# Substitutions in a minibinder against a Staphylococcus delphini HicB-like protein

The target was a HicB-like antitoxin domain-containing protein from Staphylococcus delphini, or possibly one domain of it: MKYHFYAVLQQEGTDYNVYFPDLPGVITCGSDIEEAVFMAQDALKGHLFVMEDDNDAIPRPSKFQELMNNLDTNEQLQLVTVETYQ

The starting design was a 93-residue minibinder: RKYLALNEKGSLRIFGIMKDSEGEERVALLAYDPKKNEIEVLKEDFKSEEDLKELVEIARKAAKEFVESGEKSKVTGGIYPNENTRLYFIIKN

The two are predicted to dock like this:
Amino acid sequence: MKYHFYAVLQQEGTDYNVYFPDLPGVITCGSDIEEAVFMAQDALKGHLFVMEDDNDAIPRPSKFQELMNNLDTNEQLQLVTVETYQ
Amino acid sequence: RKYLALNEKGSLRIFGIMKDSEGEERVALLAYDPKKNEIEVLKEDFKSEEDLKELVEIARKAAKEFVESGEKSKVTGGIYPNENTRLYFIIKN
């Protein structure tokens, strides 16, 4: 199953916190944007595997503009794409 | 930087990523039972049973240490038990 979700990268000092507005509990971080995106892909993939294994309803991803309206000044969006093995 | 999503219902799922003996990344979804100190393999794409068994043992040890620590902080960016292995603790209510 192929999924696309926006991650929010929240800058704190030199580091980035990562969360997914549509998937509460998917949280990671990185020491730069490249690492944060790498970690976001792994975390999202693992979380979606768990949701599929549990037969949870997977929410519809929010659109870019819907999320942009609620960002803080230290935050940015990254579209993250993953595929589970189902 | 420590961010850990805690599952207060006691279920600990682990997403493991390991480079196998052929150099390919393989993944497994695991469930850790802290009472039995056992791993159940839920899904996996390994070609080698021996490589999968290695990941399971690595994950079991890491999960045991995590549970015994009583840590409520989030784990930043996953856990790297060795150069070929990444583990992500997935906590879902």

The site was largely helical, with a nonpolar surface (Phe38, Met39, Gly46, Phe49, Val50) set among acidic residues (Asp42, Asp53, Asp54, Asp56). Binder Phe15, Leu29, Tyr88 and Ile90 covered much of that surface, while binder Arg13, Arg86 and Lys92 paired with the aspartates.

All structures and changes in binding were computed, not measured. Each mutant was made from and compared with the reference, the best design up to that point, which was initially the starting design.

## 1. Y3R, R13N and T76M

Together, Y3R, R13N and T76M were predicted to reduce affinity sharply. Binder Arg13 had rested against target Val50 and formed salt bridges with Asp53 and Asp54, whereas the loop residues Tyr3 and Thr76 had made little or no contact. Losing the arginine was a plausible cause, but the substitutions were not separated and the mutant could not be placed reliably on the target.

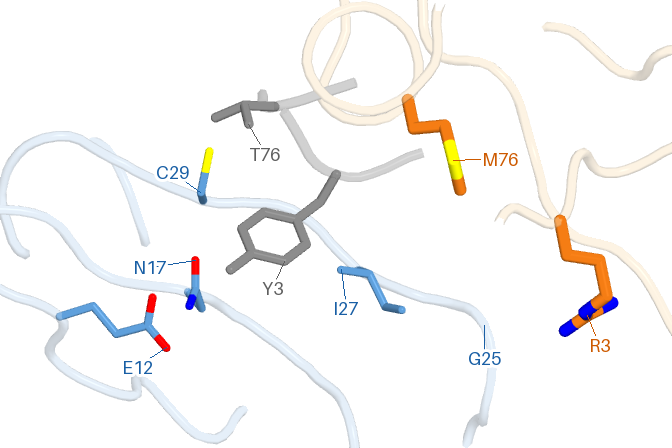
T76M and Y3R are overlaid on the reference pose near target Gly25, Ile27 and Cys29, with old side chains gray, new ones orange and target residues blue. In every panel, a dashed line is a polar contact in that particular model; only those that persist from model to model count as bonds in the text.

## 2. K92N

K92N likely made a poorer binder than the reference. From its binder loop, Lys92 had touched target Val50 and paired with Asp54 and Asp56. No dependable binding geometry emerged, but a shorter, neutral asparagine would be unable to supply those salt bridges.

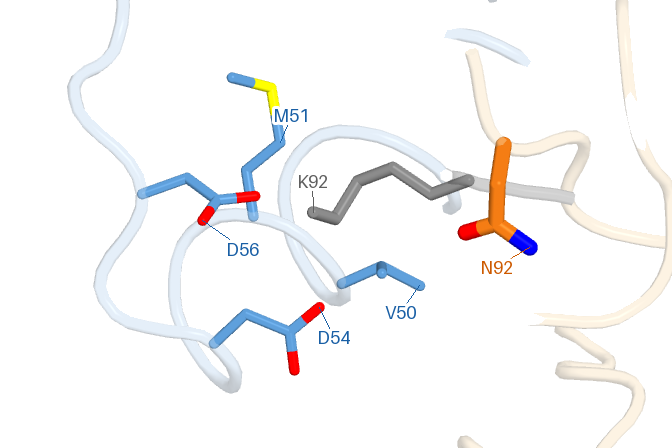
K92N is shown with target Val50, Met51, Asp54 and Asp56.

## 3. R86Q

On this prediction, R86Q would make binding much weaker. Arg86, on the binder's fourth strand, had lain against target Phe38 and formed a salt bridge with Asp42. Glutamine lacks arginine's charge and reach, which probably mattered, although the mutant's contacts remained uncertain.

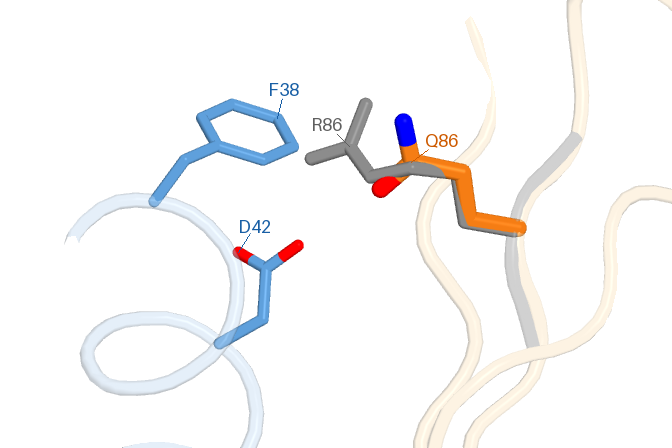
R86Q is overlaid on the reference pose beside target Phe38 and Asp42.

## 4. I17K, G77W and Y80I

With I17K, G77W and Y80I, predicted binding moved downward. Binder Lys17 gained a salt bridge to target Asp42, and Ile80 kept the tyrosine's contact with target Met39. However, the backbone hydrogen bond from binder Gly77 to target Thr28 disappeared, and tryptophan found no lasting contact. The binder shifted, and its Leu29 and Arg86 lost packing. Added bulk at the loop glycine may have contributed, but was not tested alone.

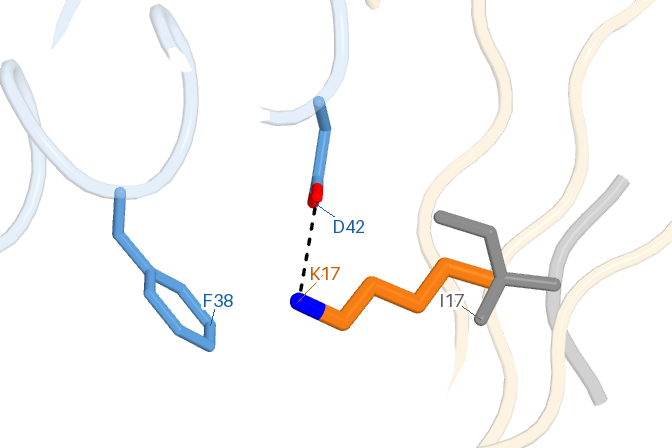
I17K is shown with target Phe38 and Asp42.

## 5. R1K, I17Y and K92N

R1K, I17Y and K92N were predicted to reduce affinity greatly. Binder Arg1 had made no persistent contact, Ile17 had touched target Asp42, and Lys92 had paired with target Asp54 and Asp56. K92N had already been unfavorable alone. The bulkier Tyr17 may have added to the loss, but the modelled complex was too uncertain to show this.

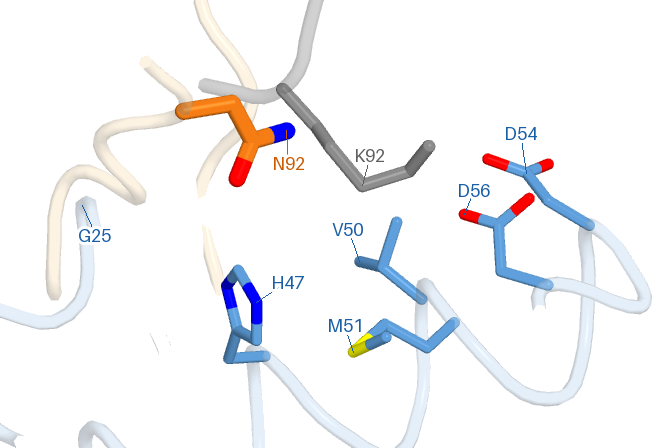
K92N is shown with target His47, Val50, Asp54 and Asp56.

## 6. R1E, K43W and K92M

R1E, K43W and K92M likely gave a poorer binder, so the starting design remained the reference. Each removed a positive charge from the binder: Arg1 had lacked a steady partner, Lys43 had leaned on target Phe49, and Lys92 had engaged target Asp54 and Asp56. The result fitted a need for charge at position 92, but the binding mode was unresolved and no substitution could be singled out.

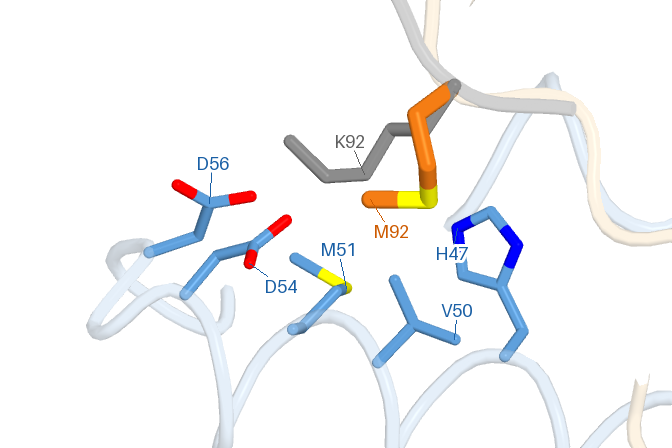
K92M is shown with target His47, Val50, Asp54 and Asp56.

## 7. V27E

By this prediction, V27E would strengthen binding. Val27, on the binder's second strand, had contacted target Tyr85. Glutamate kept that contact and added a salt bridge to target Lys45, which probably explained the gain. Elsewhere, binder Phe15 reached target Asp42, and binder Leu29 lost touch with target Asp53. This mutant became the reference.

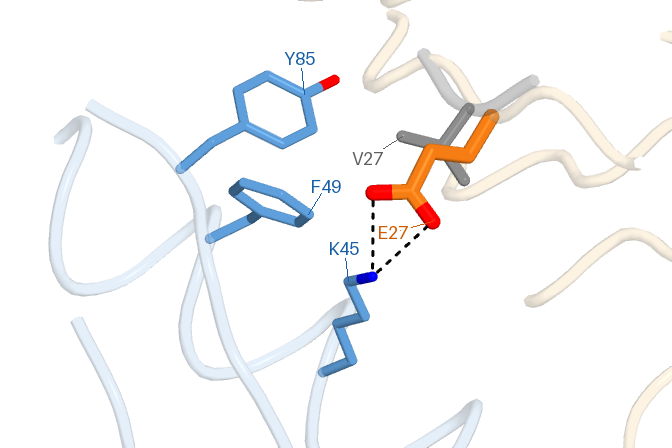
V27E is shown with target Lys45, Phe49 and Tyr85.

## 8. R86E

For R86E, the computed direction of binding was downward. Binder Arg86 had contacted target Phe38 and paired with Asp42. Glutamate instead touched target Met39 and brought a negative charge close to Asp42, and several other packing contacts were lost. Taken with R86Q, this suggested that the position needed a positive partner for the aspartate.

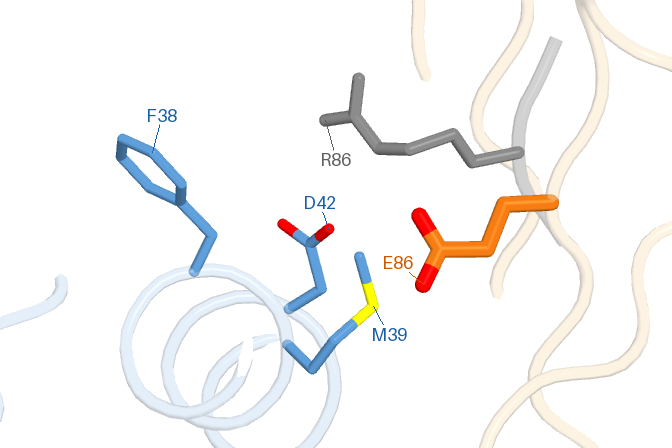
R86E is shown with target Phe38, Met39 and Asp42.

## 9. K92L

K92L was predicted to lower affinity relative to the reference. Leucine retained the contact with target Val50 and added one with His47, but gave up the salt bridges to Asp54 and Asp56. Nonpolar packing apparently could not replace the charge, in line with the asparagine and methionine mutants.

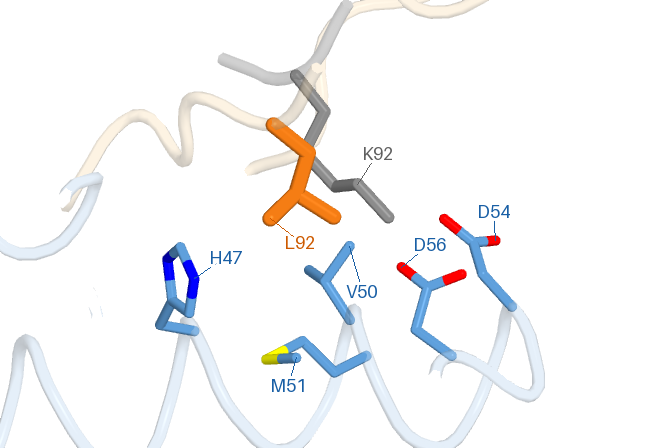
K92L is shown with target His47, Val50, Asp54 and Asp56.

## 10. R13V

R13V likely produced a far poorer binder. From the binder's first strand, arginine had extended over target Val50 to Asp53 and Asp54. Valine only grazed Val50 and made no salt bridge, while binder Glu27 lost contact with target Tyr85. Length and positive charge seemed to matter here, consistent with the earlier mutant containing R13N.

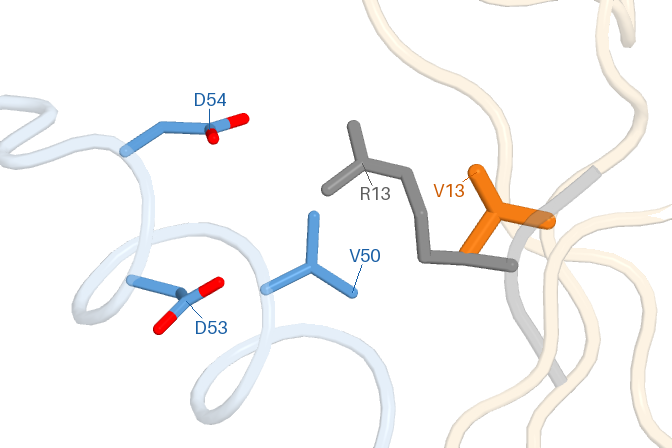
R13V is shown with target Val50, Asp53 and Asp54.

## 11. L29W

As modelled, L29W would make binding weaker. Leu29, on the binder's second strand, had contacted target Phe49, and tryptophan also reached Lys45 and Tyr85. Yet binder Phe15 lost its contact with target Phe49, as did binder Glu27 with target Tyr85. The large ring may have gained its contacts by displacing its neighbors.

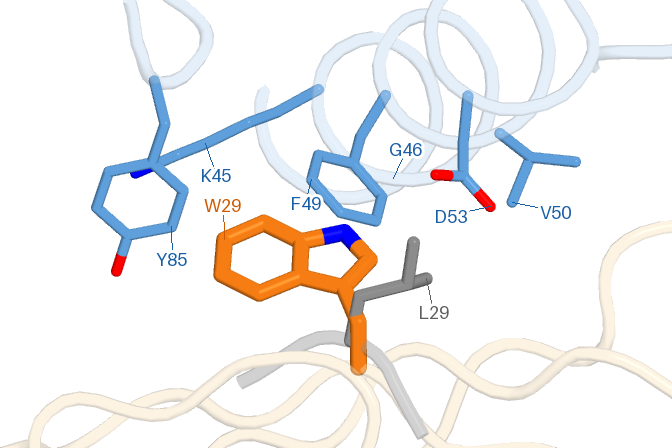
L29W is shown with target Lys45, Phe49 and Tyr85.

## 12. I17V, E27H and R86N

I17V, E27H and R86N sent predicted binding steeply downward, leaving the V27E mutant as the reference. Binder His27 lost the salt bridge to target Lys45, and binder Asn86 lost the one to target Asp42, along with most contact with Phe38. Unlike isoleucine, binder Val17 scarcely reached that aspartate. The missing charge pairs were the likeliest explanation, given the single substitutions at positions 27 and 86.

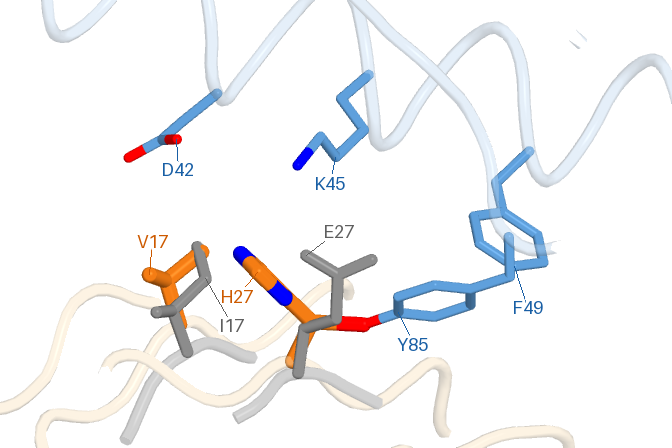
E27H and I17V are shown with target Asp42, Lys45, Phe49 and Tyr85.

## 13. I17V, K43R and Y80K

I17V, K43R and Y80K were predicted to enhance affinity. Arg43, on the binder's third strand, stayed against target Phe49 and gained a salt bridge to Asp53. Binder Lys80 kept its loop's contact with target Met39 and gained a salt bridge to Glu35. Binder Val17 only brushed target Asp42. The new charge pairs plausibly helped, though this mutant did not separate their effects. All three substitutions were carried forward.

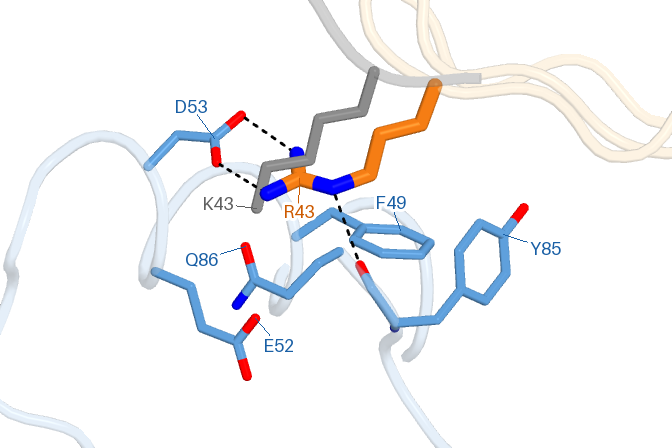
K43R is shown with target Phe49, Asp53, Tyr85 and Gln86.

## 14. K2N, E44T and T85V

K2N, E44T and T85V likely made a better binder, and this mutant became the reference. Binder positions 2 and 85 had no consistent target contact before or after, and position 44 remained only marginally in touch with target Tyr85. The contacts did not explain the gain.

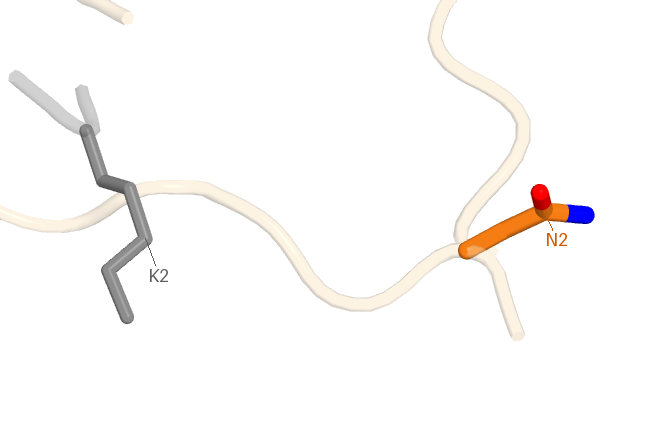
K2N is shown with the earlier binder overlaid on the new pose and no target residue close enough to draw.

## 15. T44D

On this prediction, T44D would weaken binding greatly. Threonine and aspartate alike hardly touched target Tyr85, but the adjacent binder Arg43 gained a salt bridge to target Glu52 and lost contact with Gln86. Binder Glu27 also lost a hydrogen bond to target Tyr85, and binder Val17 its contact with target Asp42. An acid here may have disturbed its neighbors, which would also fit the gain that accompanied the removal of Glu44.

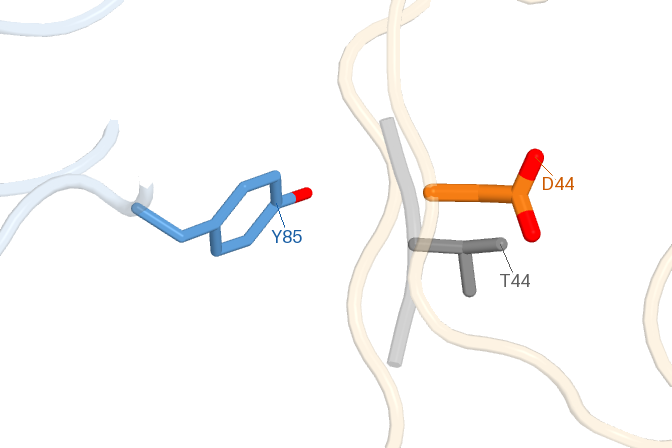
T44D is shown with target Tyr85.

## 16. R43K

With R43K, predicted binding fell sharply. In the reference, binder Arg43 lay against target Phe49, Tyr85 and Gln86, paired with Asp53 and hydrogen-bonded to the Tyr85 backbone. Lysine kept only the Phe49 and Tyr85 packing, and binder Val17 lost contact with target Asp42. Since the charge was unchanged, the difference probably lay in arginine's broad guanidinium group, which can engage several partners at once.

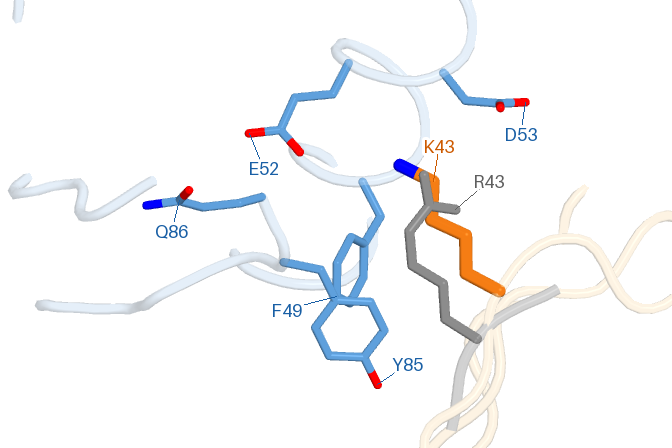
R43K is shown with target Phe49, Asp53, Tyr85 and Gln86.

## Final design and target preferences

Mutant 14 was the best overall and was predicted to bind far better than the starting design. It carried K2N, I17V, V27E, K43R, E44T, Y80K and T85V.

Its sequence was: RNYLALNEKGSLRIFGVMKDSEGEEREALLAYDPKKNEIEVLRTDFKSEEDLKELVEIARKAAKEFVESGEKSKVTGGIKPNENVRLYFIIKN

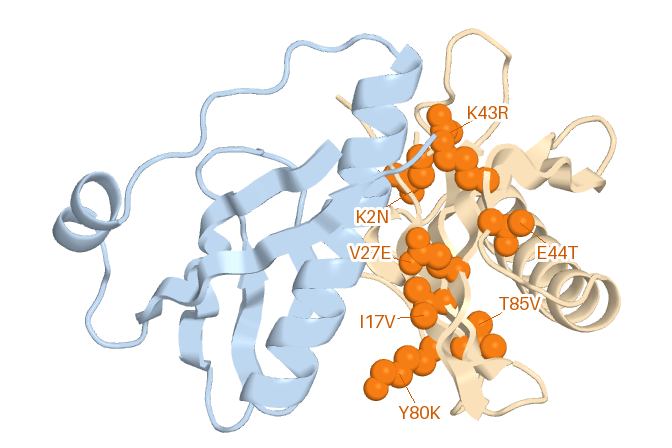
The final complex is shown with the target pale blue, the binder pale orange and side chains that differ from the start as orange spheres.

The predictions favored a nonpolar center surrounded by long side chains of complementary charge. Single substitutions supported binder Arg13 facing target Asp54, Glu27 facing target Lys45, Arg43 spanning target Phe49, Asp53 and Tyr85, Arg86 facing target Asp42, and Lys92 facing target Asp54 and Asp56. Binder Lys80, opposite target Glu35, was favored only in combination. Binder Phe15, Tyr88 and Ile90 covered the target helix from Met39 to Val50, but were never varied.

The predictions disfavored removing or reversing the charges at binder positions 13, 86 and 92, exchanging Arg43 for lysine, enlarging Leu29 to tryptophan and placing aspartate at position 44. Less certainly, they favored keeping binder Gly77 with its backbone hydrogen bond to target Thr28. Overall, they favored side chains that added a salt bridge while preserving the packing already in place.